Binder design against a bacterial endo-arabinase

Target, a bacterial endo-arabinase: MKLTVFTVIGLLIALTGYSQSIPDTTAIKQLLEKESTTFRNGDVKGHAECWKIQPYSRIVISTTDGKIIEVPPAIMINPPASMMGGGGTFTNSNYKISVMGNSAWLSHEEESVSKEGKKTYSIEFKMLEKINGDWKIVGMSIHAFNKQ

Starting design, a 68-residue minibinder: MDFKEVFDLLEKKVKAVAKKAGDNGDKDAIKKEALKELKKESESPKSISDFLVFLAERGQLPDFGIKN

Structure prediction before any mutation:
Amino acid sequence: MKLTVFTVIGLLIALTGYSQSIPDTTAIKQLLEKESTTFRNGDVKGHAECWKIQPYSRIVISTTDGKIIEVPPAIMINPPASMMGGGGTFTNSNYKISVMGNSAWLSHEEESVSKEGKKTYSIEFKMLEKINGDWKIVGMSIHAFNKQ
Amino acid sequence: MDFKEVFDLLEKKVKAVAKKAGDNGDKDAIKKEALKELKKESESPKSISDFLVFLAERGQLPDFGIKN
Repeated sequence: MKLTVFTVIGLLIALTGYSQSIPDTTAIKQLLEKESTTFRNGDVKGHAECWKIQPYSRIVISTTDGKIIEVPPAIMINPPASMMGGGGTFTNSNYKISVMGNSAWLSHEEESVSKEGKKTYSIEFKMLEKINGDWKIVGMSIHAFNKQ
Repeated sequence: MDFKEVFDLLEKKVKAVAKKAGDNGDKDAIKKEALKELKKESESPKSISDFLVFLAERGQLPDFGIKN
């Protein structure tokens, strides 16, 4: 049954080929997983690849005690040595994603667990652009909160 | 001061506090004290020091090689 064997192989090759053209929402979620993973693992280059710094890029953090912090976006692509690599894990959940052409914005929740087991929580908003076929974060806000 | 300069200053303060605390020092207490000292530094921009405090609160601030 040589035709059946060739048909299966051809289908498998076509399926692996089509994986390059994944849905935008899947690609965006993978980008956010990469950005959070590379920050924790100290992969400065991999983290920088998740970002495109635009003239309008902003990073804003709202803390649990009501402070508003504006972070220089350049540190996402050129951080001090050893700034990244604090370890721990995270879980992203409750995504709300809107994609229009090469622009997207989203929110999600994050549970962050330090290497010592301390849990912290945020709702995060991110603005994204698809540049040369790749999604990039161009801005974000982090809204930390306490869970009772 | 730029972000790198503030971060390098924090590293120096962490090491100094750790030396004063000795072998019984707790890493989190050492980093918190160093951050408190950094925030008193008039040359450190408030936004940068507050970001470093935020990282510490999330457990994302490095240990700078100090022992627990």

The site combines a hydrophobic surface (target F39, I61, I69, V71 and I75), a loop carrying target P80, S82 and M83, and several charged residues. The binder's third helix lies against the hydrophobic surface and its first helix meets the loop, while binder R58 and D63 form salt bridges with target E110 and K115, respectively.

All structures and binding effects here are computed, not measured. Each trial edits the current lead, meaning the best binder so far, which at first is the starting design.

1. Binder F51, in the third helix, rests on target I61, V71 and I75, and binder L55 rests on target F39. Would F51M with L55W strengthen the binder's grip? No, the predicted grip weakens. The methionine loses target I61, although the tryptophan keeps target F39 and adds M83, and binder F54 reaches target A144. This trial alone cannot separate the two edits.

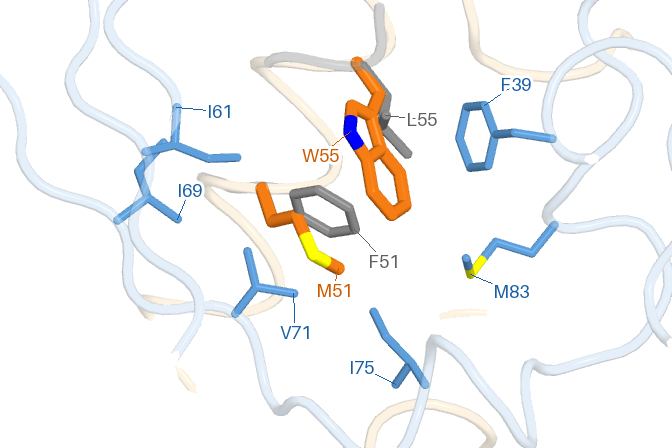
F51M and L55W near target F39, I61, V71, I75 and M83, with old side chains gray, new ones orange and target residues blue. Each close-up shows one of several predicted models, with close polar atoms joined by dashes; the description keeps to bonds found in a majority of the models.

2. Binder F54, also in the third helix, lies against target I61. For the F54L variant, which way does binding move, if at all? Sharply downward: predicted binding deteriorates greatly. The variant cannot be placed reliably on the target, so its contacts are unknown. Leucine is hydrophobic too, which suggests that the ring's size or flat shape matters here.

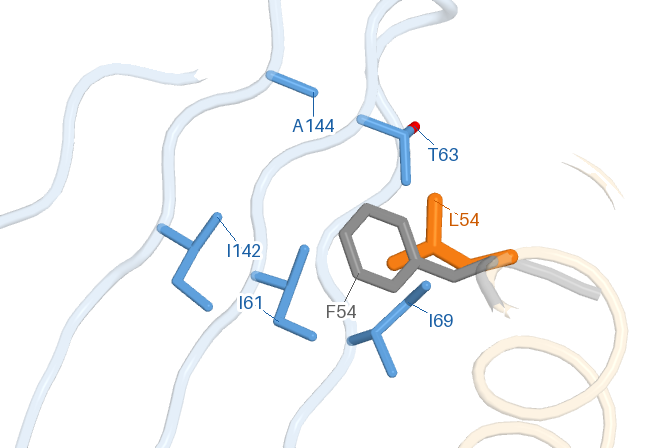
F54L beside target I61, T63, I69, I142 and A144.

3. In the loop after the third helix, binder G59 grazes target G86 and S114, and binder P62 grazes target S82 and M83. Does G59Q with P62L compromise recognition of the target? Yes, modelled recognition is severely compromised, and no trustworthy bound arrangement emerges. Glycine permits unusual backbone angles and proline restricts them, so either replacement might disturb the loop's shape.

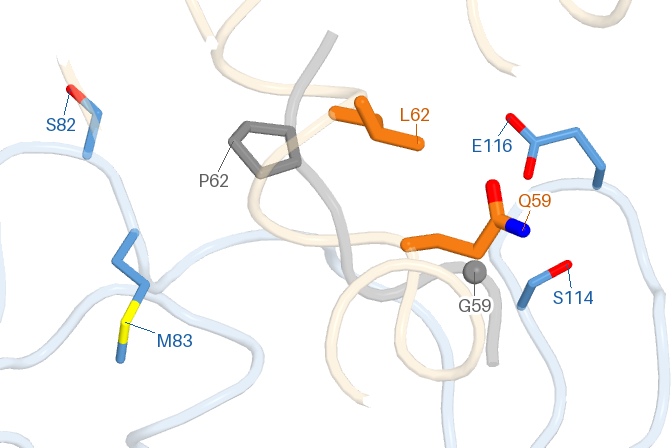
G59Q and P62L laid onto the earlier design's pose, near target S82, M83, S114 and E116.

4. Binder K39, in the second helix, sits near the similarly charged target K67, while binder G59 only brushes target G86 and S114. Would K39M with G59T tighten the grip? No, it is predicted to loosen. The methionine makes no lasting contact, the threonine meets target S114, and binder F54 and Q60 gain contacts. However, binder L55 leaves target F39 and binder K27 approaches target K115. These shifts may outweigh the relief of repulsion, though neither edit is tested alone.

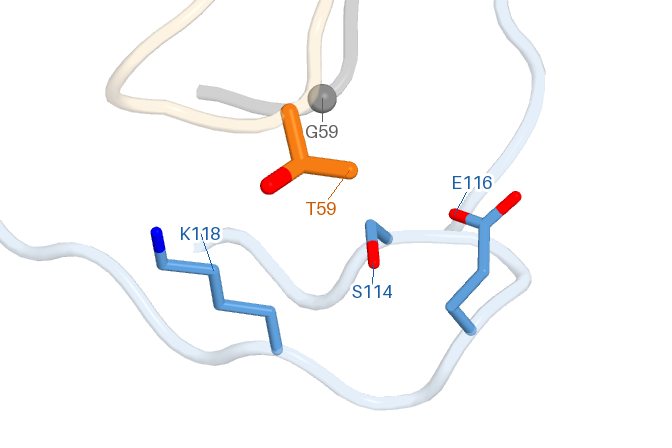
G59T beside target S114, E116 and K118.

5. Binder K4, in the first helix, makes only glancing contact with target P80. In which direction, if any, does K4E shift binding? There is no clear predicted change. The glutamate merely skims target P79, P80 and A81, and binder F7 loses target S82. Reversing the charge seems to matter little when neither side chain engages the loop closely.

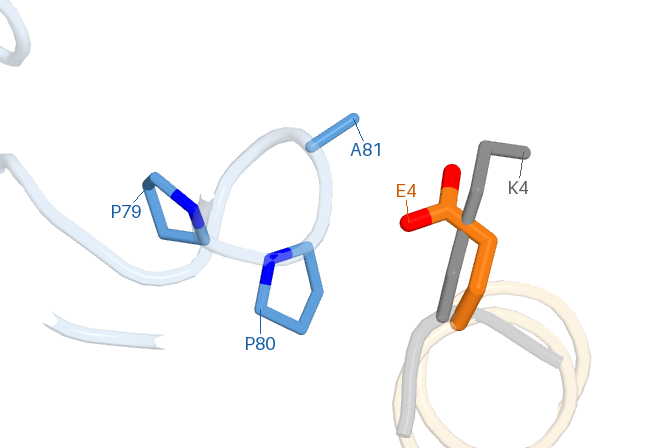
K4E beside target P79, P80 and A81.

6. The ring of binder F51 spans target I61, V71 and I75. Does F51M alone compromise recognition? Yes, computed recognition suffers. Methionine retains target V71 and I75 but misses I61, as in trial 1. A slender, flexible chain probably covers this patch less fully than a ring does.

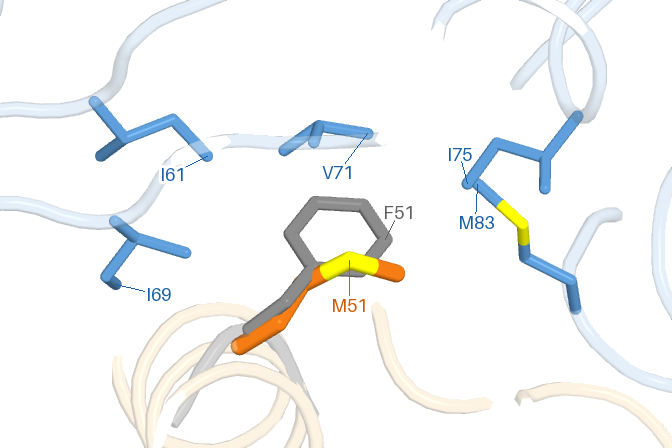
F51M among target I61, I69, V71, I75 and M83.

7. Would F51D, which replaces the same ring on target I61, V71 and I75, strengthen the binder's hold? No, the predicted hold is far weaker, and the binder has no dependable placement. Aspartate likely sacrifices the packing while also bringing a charge against a nonpolar surface. The starting design remains the current lead.

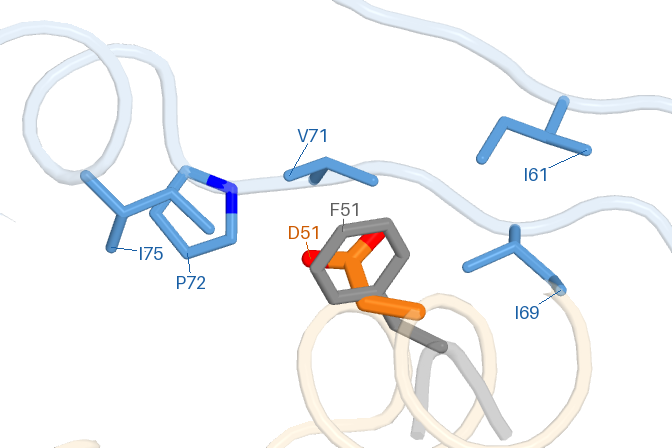
F51D laid onto the earlier design's pose, near target I61, I69, V71, P72 and I75.

8. Binder S47, in the third helix, lightly touches target I69 and E70. For the S47N variant, what is the direction of any change in binding? Upward: predicted binding improves, and S47N joins the current lead. The asparagine forms a hydrogen bond with the backbone of target E70. Its longer side chain apparently bridges a gap that serine cannot.

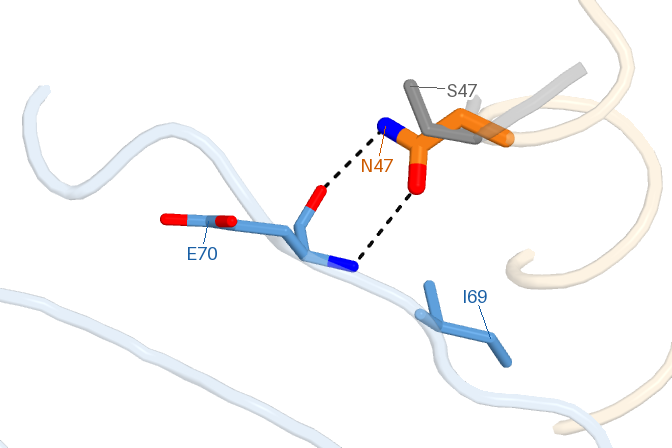
S47N beside target I69 and E70.

9. Binder D28, in the second helix, has no consistent contact with the target. Does D28S compromise recognition? No, modelled recognition is essentially unaffected, and the edit is not kept. Serine finds no steady partner either, so this position probably contributes little.

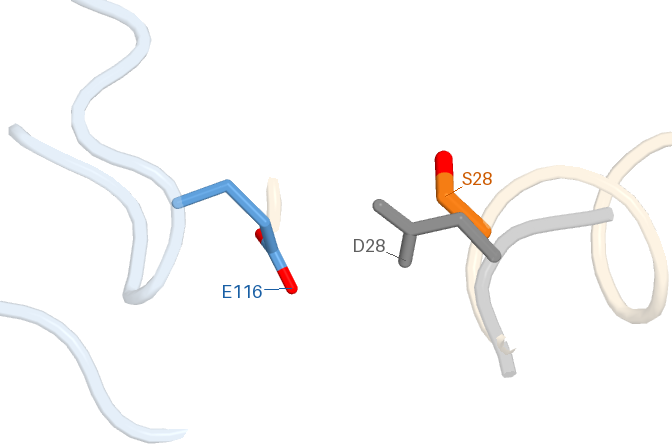
D28S shown with target E116.

10. Binder K4 still just brushes target P80, and binder Q60, in the loop, leans on target F39. Would K4Y with Q60L strengthen the grip? Yes, predicted binding strengthens, and both edits enter the current lead. The tyrosine lies against target P79 and P80 and hydrogen-bonds to target N78, including its backbone. The leucine contacts target F39 and R40. Binder R58 also gains hydrogen bonds to target S122 and the Y121 backbone, and no longer crowds the positive target R40. Either edit, or both, could account for the gain.

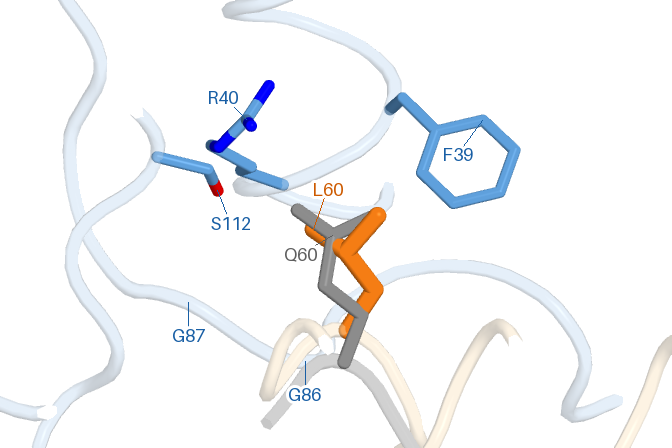
Q60L near target F39, R40, G86, G87 and S112.

11. In the current lead, binder F3 in the first helix contacts target P72 and I75. Which way, if either, does F3I move binding? Upward: computed binding improves, and F3I is carried forward. The isoleucine sits on target I75 and P80, and binder F51 regains target I75, although binder Y4 and R58 each give up a hydrogen bond. The smaller, branched side chain may let the neighboring hydrophobic groups settle more snugly.

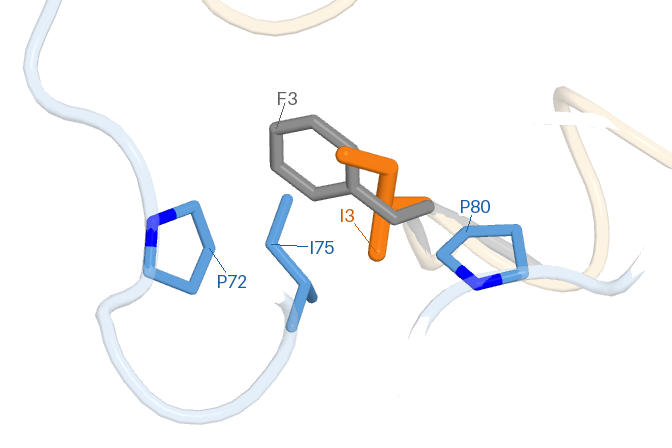
F3I beside target P72, I75 and P80.

12. Binder Y4 covers target P79 and P80 and hydrogen-bonds to the backbone of target N78. Does Y4K compromise recognition? Yes, predicted recognition is compromised. Lysine scarcely reaches target P80, and binder P62 loses target M83 and M84. This reversal isolates the tyrosine's contribution, which plausibly comes from a ring suited to proline surfaces together with the hydrogen bond.

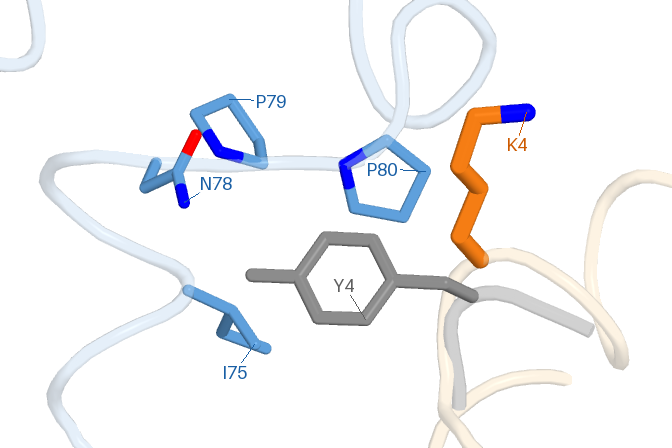
Y4K near target I75, N78, P79 and P80.

13. Binder Y4 engages target N78, P79 and P80, whereas binder K36, in the second helix, has no regular target partner. Would Y4K with K36E strengthen the grip? No, the modelled grip weakens. The new lysine rests on target P80 alone, and the glutamate makes no steady contact. Given trial 12, losing the tyrosine is the likely cause, and K36E does not make up for it.

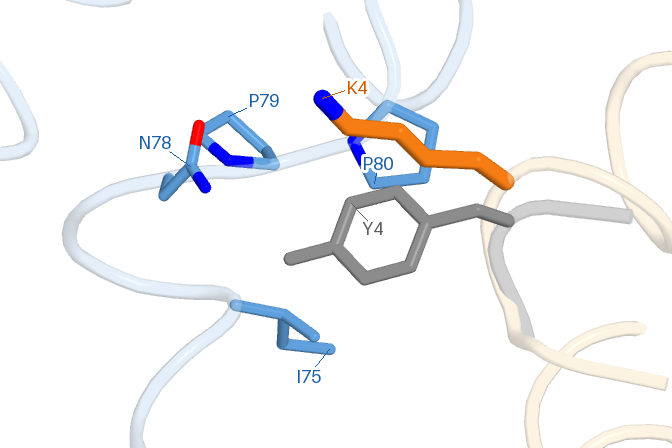
Y4K, from the paired edit, near target I75, N78, P79 and P80.

14. Binder L55 presses against target F39. For the L55Y variant, which way does any change in binding go? Steeply downward: predicted binding is much worse. Tyrosine keeps target F39 and adds a hydrogen bond to the backbone of target M83, but binder F51 loses target I75 and M83, and binder F7 loses target S82. The added bulk probably pries nearby packing apart, at a cost the hydrogen bond cannot repay.

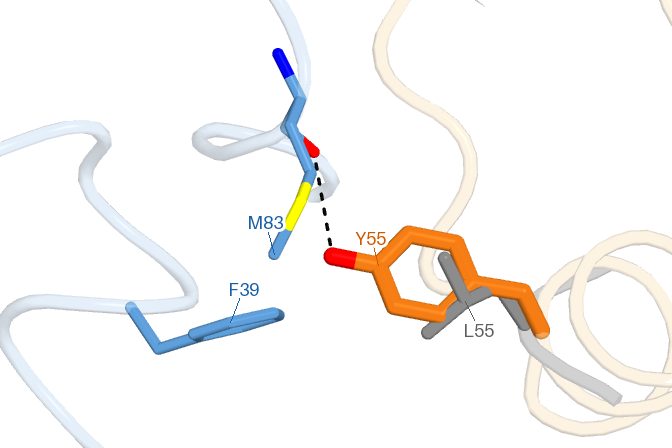
L55Y beside target F39 and M83.

15. Binder L60 lies against target F39 and R40. Does L60W compromise recognition? No, predicted recognition stays about the same, and the current lead keeps leucine. Tryptophan holds both contacts and hydrogen-bonds to target S112, while binder E57 and R58 gain hydrogen bonds involving backbone atoms. Meanwhile binder L55 loses target F39, and binder R58 loses target E110 and S122. The gains and losses appear to cancel.

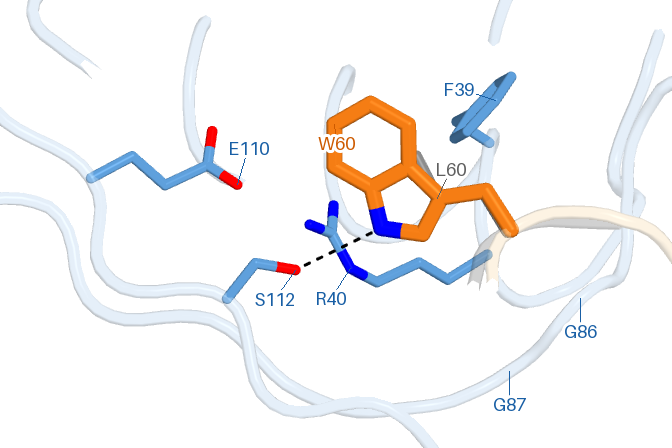
L60W near target F39, R40, E110 and S112.

16. Binder F7, in the first helix, nestles against target P80, S82 and M83. Would F7H strengthen the binder's hold? No, the computed hold weakens. Histidine keeps target P80 and S82 and hydrogen-bonds to the serine, but loses target M83, which binder I3 now touches. A smaller, more polar ring is probably a poorer partner for methionine.

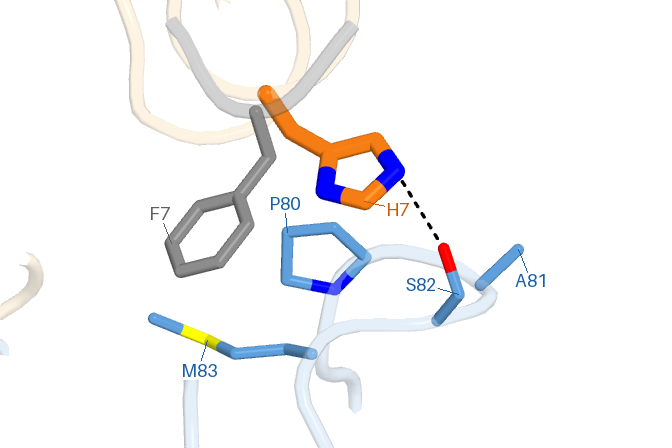
F7H beside target P80, A81, S82 and M83.

17. Binder G59 skims target G86, G87 and S114. In which direction, if any, does G59A move binding? Downward: predicted binding deteriorates. Alanine itself hardly engages the target. Although binder E57 and R58 gain hydrogen bonds, binder L55 loses target F39 and binder P62 loses target M83. Even a methyl group may shift this loop, which would also fit trials 3 and 4.

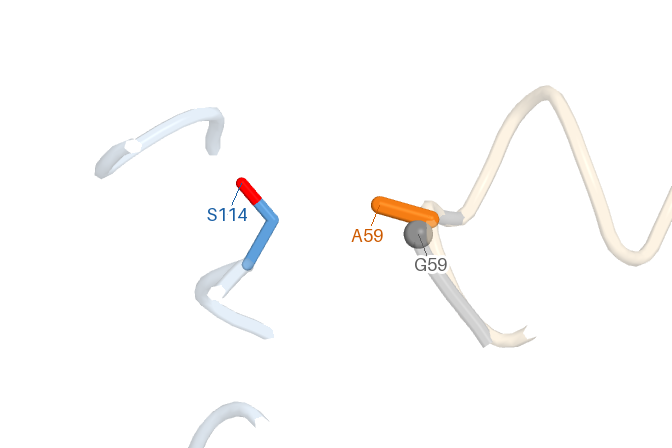
G59A beside target S114.

The best design overall comes from trial 11 and carries F3I, K4Y, S47N and Q60L. It is predicted to bind far better than the starting design, with a confidently modelled interface.

Final sequence: MDIYEVFDLLEKKVKAVAKKAGDNGDKDAIKKEALKELKKESESPKNISDFLVFLAERGLLPDFGIKN

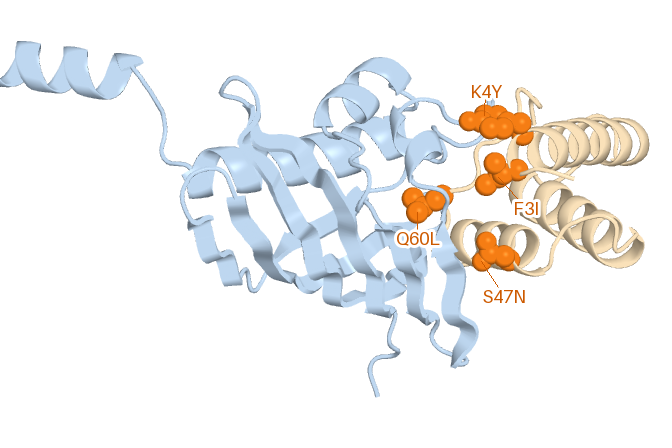
The whole final complex, with the target pale blue, the binder pale orange and the side chains that differ from the start as orange spheres.

The predictions favor a hydrophobic core on the binder's third helix: phenylalanines at 51 and 54 over the patch around target I61, and leucine at 55 against target F39. On the first helix, they favor isoleucine at 3, tyrosine at 4 and phenylalanine at 7, covering target I75 and the loop from N78 to M83. Polar support comes from binder N47 at the backbone of target E70, and from the salt bridges of binder R58 and D63, which no trial edits. In the binder's loop, glycine is preferred at 59, leucine and tryptophan fare similarly at 60, and proline is the cautious choice at 62, though it is never changed alone.

The predictions disfavor replacing the ring at binder position 51 or 54, placing a negative charge at 51, enlarging 55 to an aromatic residue, adding a side chain at 59, and using lysine at 4 or histidine at 7. An extra hydrogen bond is not expected to help when it costs hydrophobic packing.